Cystatin-B is a small protein inhibitor of cysteine proteases. The site addressed here by an antibody Fv is largely polar, made up of loops, neighbouring strands and the end of a helix.

Target sequence: MMCGAPSATQPATAEIQAIADKVKSQLEEKENKTFPVFKAVEFKSQVVAGRNLFIKVQVDDDDFVHLRVFESLPHENKPLTLSSYQTNKSRHDELTYF

Starting Fv: VH: QVQLQESGPGLVKPSETLSLTCTVSGYSVNGNRAWGWIRQPPGKGLEWIGSINHKGITYYNPSLKTRVTISVDTSKNQFSLKLSSVTAADTAVYYCARIKLRNTGGNIIVPRRIDIWGQGTMVTVSS VL: QSALTQPPSASGSPGQSVTISCTGTSSDIGKYGLVSWYQQHPGKAPKLMIYEGERNKSGVPDRFSGSKSGNTASLTVSGLQAEDEADYYCSSAADGNKYVFGGGTKLTVL

Numbering runs sequentially along each chain, not by an antibody scheme, and binder residues are marked heavy or light. All structures and effects on binding described here are computed predictions, not measurements.

The starting interface relies mostly on the heavy chain. Heavy Arg33 forms salt bridges with target Asp60 and Asp63, heavy Arg112 and Arg113 with target Asp62, and heavy Arg102 with target Asp93. Heavy Asn32, Asn103 and Ile109 gather around target Asn88, while light Arg55 reaches target His92.

Carrying a swap of light arginine 55 to glutamine, the binder forms a predicted interaction with the target that roughly matches that of the starting design. In CDR-L2, the arginine lies against target His92 and hydrogen bonds to it, whereas the glutamine makes no lasting contact. Heavy Asn32 meanwhile settles against target Asp63. The light-chain contact appears dispensable, and the starting design remains the incumbent, the best design so far.

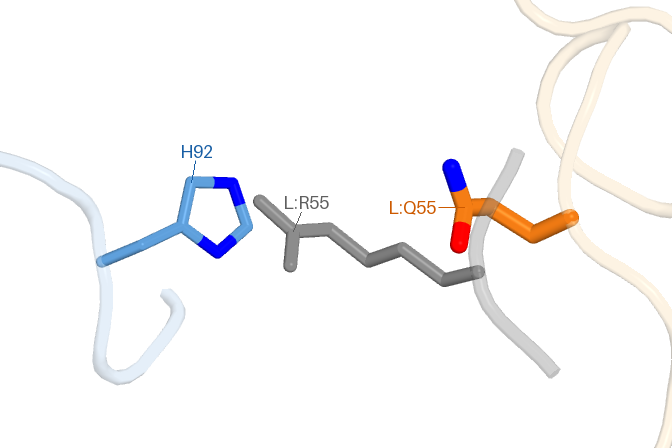
Light arginine 55 to glutamine, with the old side chain in gray, the new one in orange and target His92 in blue. Each close-up shows one of several predicted models, with close polar atoms joined by dashes; a bond that most other predictions lack is treated as absent in the text.

When heavy asparagine 30 is swapped to glutamine, predicted binding holds steady. Either amide at this CDR-H1 position only grazes target Lys33, so the extra methylene seems to bring nothing useful within reach. The incumbent keeps its asparagine.

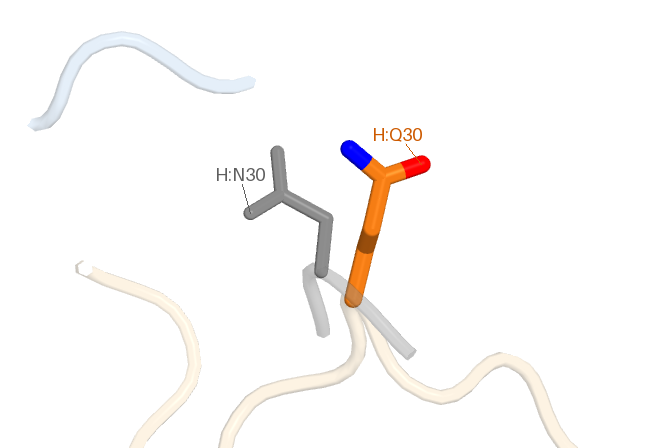
Heavy asparagine 30 to glutamine, with no target residue near enough to draw.

After a swap of heavy isoleucine 109 to leucine, predicted affinity improves. Both isomers rest against target Asn88 from CDR-H3, so the direct contact does not explain the gain. Nearby, heavy Asn107 gains a hydrogen bond to the backbone of target Thr87, and heavy Arg112 engages the backbone of target Asn88 and the charge of Asp93. Heavy Tyr27 and Arg33 release target Asp60, and heavy Lys100 releases the backbone of target Asp61. Moving the side-chain branch may let the loop seat differently. This variant becomes the incumbent.

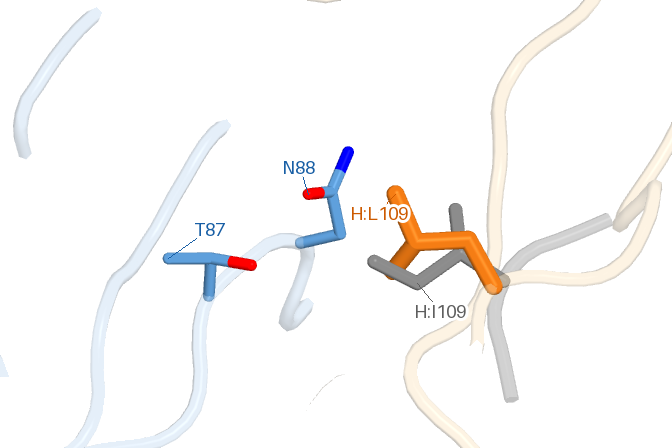
Heavy isoleucine 109 to leucine, beside target Thr87 and Asn88.

With heavy glycine 31 changed to tyrosine, the modelled interaction is stronger than the incumbent's. The glycine in CDR-H1 has no persistent contact. The tyrosine lies against target Lys33 and Asp60, hydrogen bonds to the backbone of target Val59, and bonds through its own backbone to target Lys33. Salt bridges also appear from heavy Lys55 to target Glu31 and from heavy Lys100 to target Asp63. The ring probably covers surface that glycine leaves bare, with its hydroxyl as a polar anchor. The swap is carried forward.

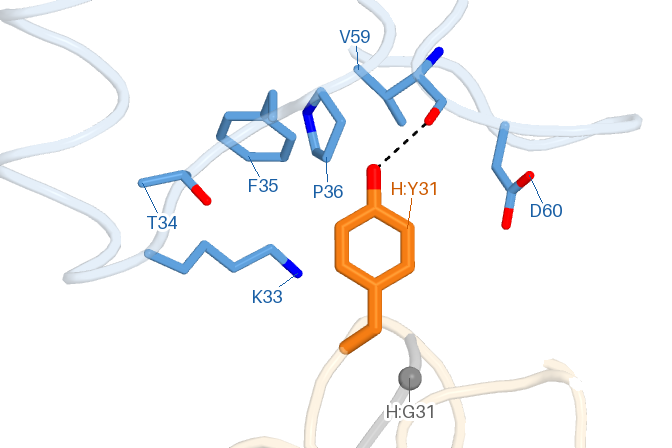
Heavy glycine 31 to tyrosine, among target Lys33, Phe35, Pro36, Val59 and Asp60.

When heavy asparagine 32 to leucine is introduced into the incumbent, predicted binding improves. By this stage the asparagine hydrogen bonds to target Lys33, Asp63 and Asn88. Leucine instead presses against target Asp63 and holds Asn88 through a backbone hydrogen bond, while heavy His54 picks up bonds to target Lys33 and Asn88. A buried amide must repay the cost of shedding water, so a nonpolar side chain may serve better when a neighbour can satisfy the polar partners. The leucine joins the incumbent.

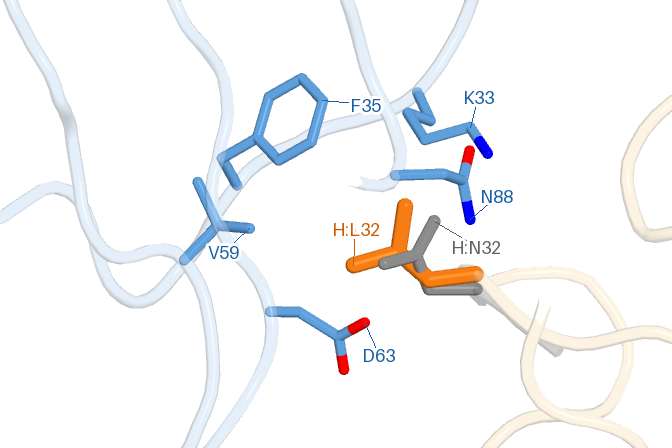
Heavy asparagine 32 to leucine, with target Lys33, Phe35, Val59, Asp63 and Asn88.

Following a swap of heavy tyrosine 31 to tryptophan, computed affinity is essentially unchanged. The tyrosine now sits against target Phe35, Pro36 and Asp60. Tryptophan covers target Lys33, Thr34 and Phe35, keeps the backbone bond to Lys33, and hydrogen bonds to Asp60 in place of Val59. Heavy His54 loses its bonds to the target. Another large aromatic with a polar group apparently does a comparable job, and tyrosine stays.

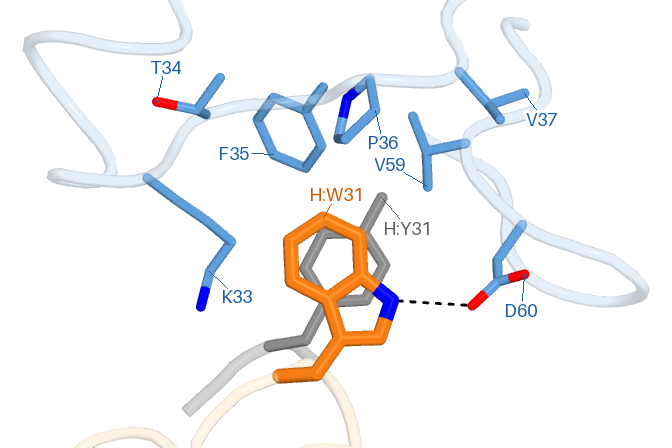
Heavy tyrosine 31 to tryptophan, alongside target Lys33 through Val37, Val59 and Asp60.

The variant carrying heavy leucine 101 to histidine is predicted to bind more weakly than the incumbent. The CDR-H3 leucine fits against target Asn88, which the histidine hardly reaches. Heavy Tyr31 also slips off target Pro36 and heavy His54 loses its hydrogen bonds, although heavy Tyr27, Arg33 and Arg112 gain others. A flat, polar imidazole likely fills this space less well than leucine, which is retained.

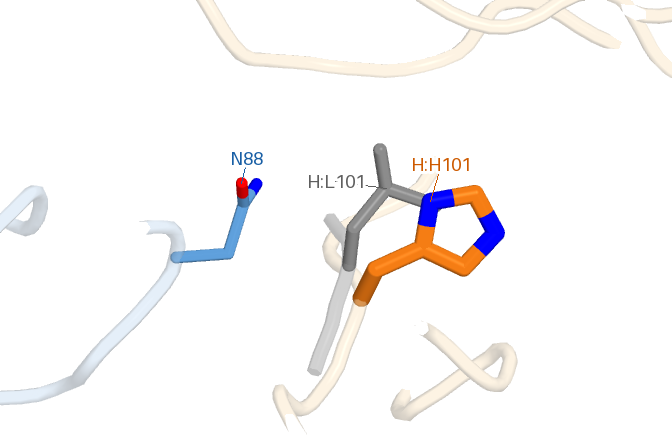
Heavy leucine 101 to histidine, next to target Asn88.

When heavy arginine 102 is changed to lysine, modelled binding stays about level. This CDR-H3 arginine no longer has its starting salt bridge and merely brushes target Asn88. Lysine restores the pairing with target Asp93, to no clear benefit, perhaps because an ion pair competing with water is worth little. The swap is not adopted.

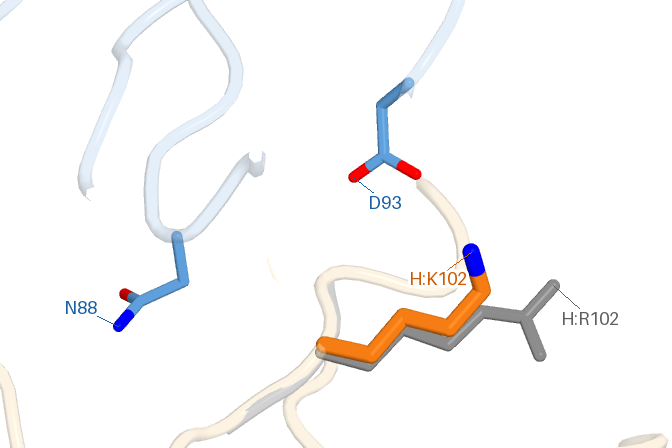
Heavy arginine 102 to lysine, with target Asn88 and Asp93.

After heavy tyrosine 31 is swapped to valine, predicted affinity is sharply reduced. Valine only skims target Lys33 and Asp60, giving up the contact with target Phe35 and Pro36 and the hydrogen bonds to Lys33 and Val59. Heavy His54 loses its bonds too, and heavy Lys100 its salt bridge to target Asp63. Heavy Leu32 now meets target Lys33 and Phe35, but valine seems too short for that to cover the loss. The incumbent stands.

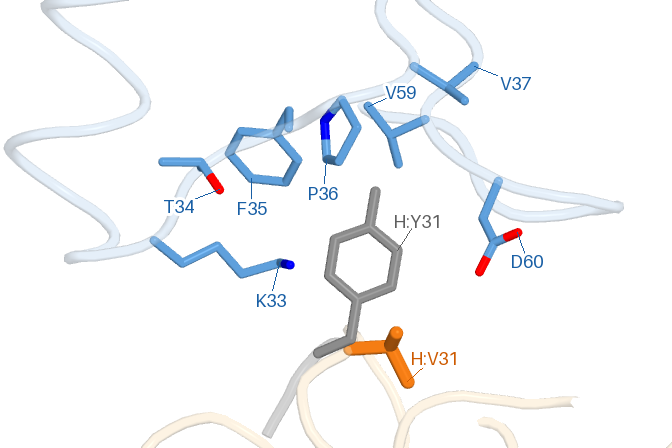
Heavy tyrosine 31 to valine, facing target Lys33 through Val37, Val59 and Asp60.

Carrying heavy lysine 55 to tryptophan, the binder forms a stronger computed interaction than the incumbent does. The CDR-H2 lysine makes a salt bridge with Glu31 on the target helix. Tryptophan hydrogen bonds to that glutamate and lies against both it and target Thr87. Heavy Asn103 gains contact with target Lys89, while heavy Arg113 loses its salt bridge to target Asp62. The indole plausibly helps by keeping a hydrogen bond donor while burying more surface. This variant takes over as incumbent.

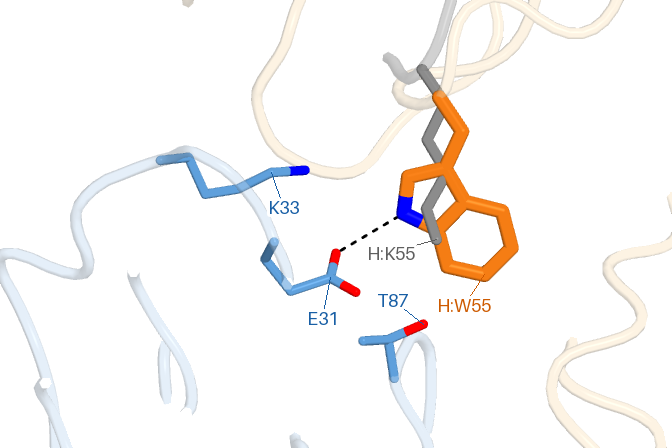
Heavy lysine 55 to tryptophan, near target Glu31, Lys33 and Thr87.

When heavy tyrosine 31 to asparagine is introduced, predicted binding declines steeply. Asparagine has only glancing contact with target Lys33 and Asp60, and replaces neither the ring's fit against target Phe35 and Pro36 nor its bond to Val59. Heavy Leu32 shifts from target Asp63 and Asn88 toward Lys33 and Phe35. Small polar and small nonpolar side chains both fare badly, suggesting that reach and aromatic surface are what count. Tyrosine is kept.

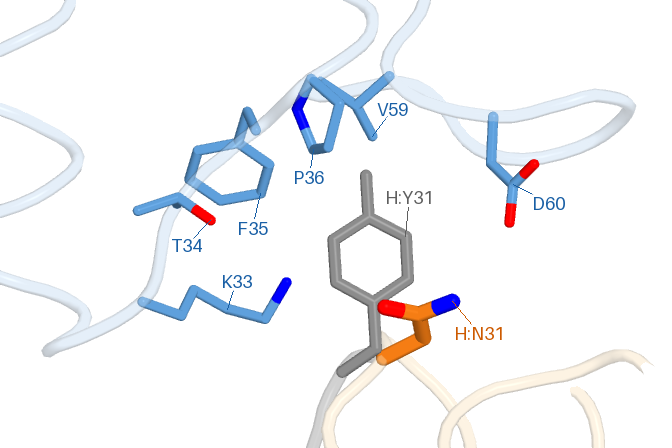
Heavy tyrosine 31 to asparagine, with target Lys33 through Pro36, Val59 and Asp60.

Expected affinity after a swap of heavy lysine 100 to arginine is about the same. From CDR-H3, the lysine engages both the backbone and the carboxylate of target Asp62. Arginine instead bonds to the backbone of target Asp61 and pairs with Asp63, while heavy Tyr27 and Leu32 gain contacts around target Asp60. This acidic stretch seems to accept either cation, and the incumbent is unchanged.

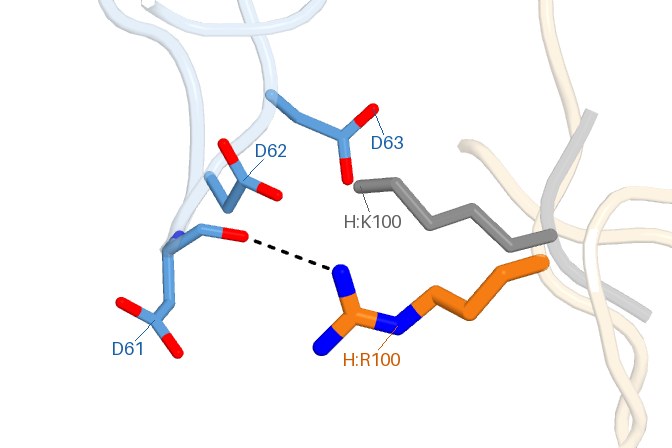
Heavy lysine 100 to arginine, beside target Asp61, Asp62 and Asp63.

With light tyrosine 32 changed to phenylalanine, the predicted interaction is on a par with the incumbent's. Neither ring at this CDR-L1 position stays in contact with the target, which probably explains why removing the hydroxyl matters so little. The swap is left behind.

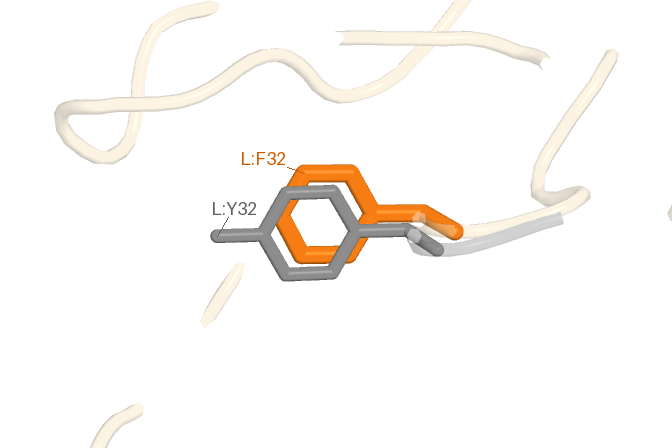
Light tyrosine 32 to phenylalanine, with no target residue close enough to show.

When light arginine 55 is swapped to tyrosine, computed binding holds steady. The arginine by now has only a marginal contact with target His92, and tyrosine finds no stable partner. Together with the glutamine variant, this suggests a peripheral position. Arginine remains.

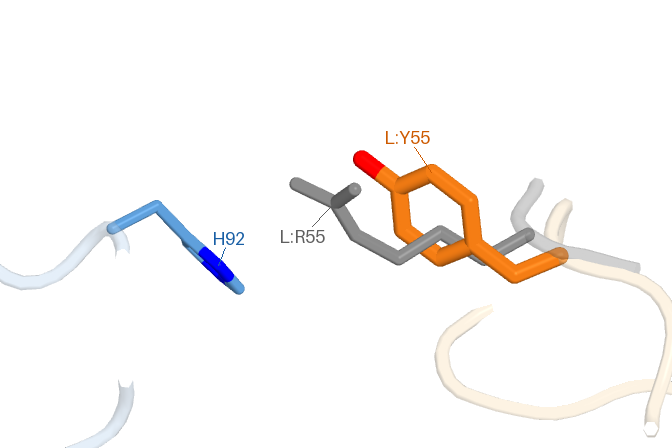
Light arginine 55 to tyrosine, near target His92.

After a swap of heavy leucine 32 to proline, predicted affinity is greatly reduced. Leucine contacts target Asp63 and makes a backbone hydrogen bond to target Asn88. The proline variant cannot be placed reliably on the target, so its contacts are unknown and any explanation is tentative. Proline lacks a backbone amide hydrogen and restricts loop geometry, which could disturb CDR-H1 right beside heavy Tyr31. The incumbent keeps leucine.

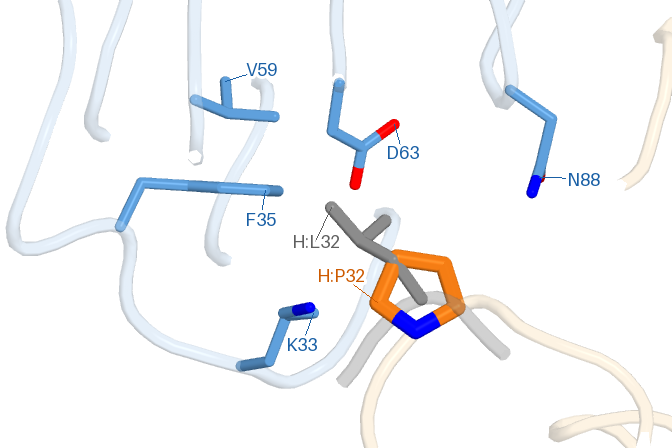
Heavy leucine 32 to proline, with target Lys33, Phe35, Val59, Asp63 and Asn88.

Carrying heavy asparagine 107 to threonine, the binder is expected to hold the target about as well as the incumbent does. The CDR-H3 asparagine hydrogen bonds to the backbone of target Tyr85 and Thr87, while threonine has no sustained contact. Those bonds may offer little more than water would. The swap is not carried forward.

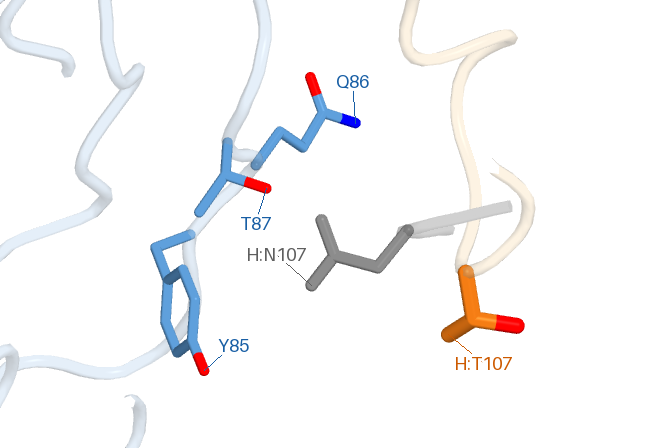
Heavy asparagine 107 to threonine, alongside target Tyr85, Gln86 and Thr87.

When heavy leucine 32 is changed to valine, modelled binding declines. Valine preserves the contact with target Asp63 and the backbone bond to Asn88, and also touches target Asp60. Heavy Tyr27, His54 and Arg113 gain interactions as well, so the contacts do not explain the loss. A shorter side chain that branches next to the backbone may fill the space or suit the loop less well. Leucine stays.

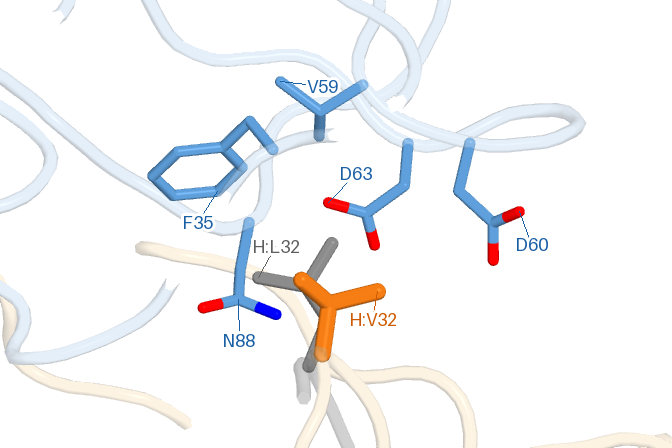
Heavy leucine 32 to valine, among target Phe35, Val59, Asp60, Asp63 and Asn88.

The best design overall combines four heavy-chain swaps: isoleucine 109 to leucine, glycine 31 to tyrosine, asparagine 32 to leucine and lysine 55 to tryptophan. It is predicted to bind far better than the starting Fv, and its interface is modelled with confidence.

Final Fv: VH: QVQLQESGPGLVKPSETLSLTCTVSGYSVNYLRAWGWIRQPPGKGLEWIGSINHWGITYYNPSLKTRVTISVDTSKNQFSLKLSSVTAADTAVYYCARIKLRNTGGNILVPRRIDIWGQGTMVTVSS VL: QSALTQPPSASGSPGQSVTISCTGTSSDIGKYGLVSWYQQHPGKAPKLMIYEGERNKSGVPDRFSGSKSGNTASLTVSGLQAEDEADYYCSSAADGNKYVFGGGTKLTVL

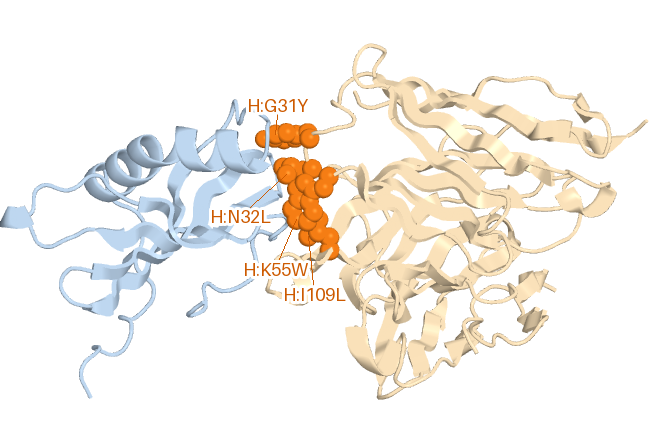
The whole final complex, with the target in pale blue, the binder in pale orange and the side chains that differ from the start as orange spheres.

Against cystatin-B, the predictions favor well-fitted aromatic and aliphatic side chains on the heavy chain, despite the polarity of the site. Heavy position 31 needs a large aromatic able to hydrogen bond, tyrosine or tryptophan, to span the target surface from Lys33 and Phe35 to Asp60. Heavy 32 does best as leucine, against target Asp63 and with its backbone bonded to target Asn88. Heavy 55 prefers tryptophan to lysine over target Glu31 and Thr87. In CDR-H3, leucines at heavy 101 and 109 are favored against target Asn88, which heavy Asn103 holds backbone to backbone.

Around this core, heavy Arg33, Lys100 and Arg112 pair with target Asp63, Asp62 and Asp93 respectively, and arginine serves about equally at heavy 100. The predictions argue most strongly against small side chains at heavy 31 and proline at heavy 32, and also against valine at heavy 32 and histidine at heavy 101. They show little to gain from the swaps tried at heavy 30, 102 and 107 or light 32 and 55, and they give no reason to sacrifice a close fit for an extra hydrogen bond or salt bridge.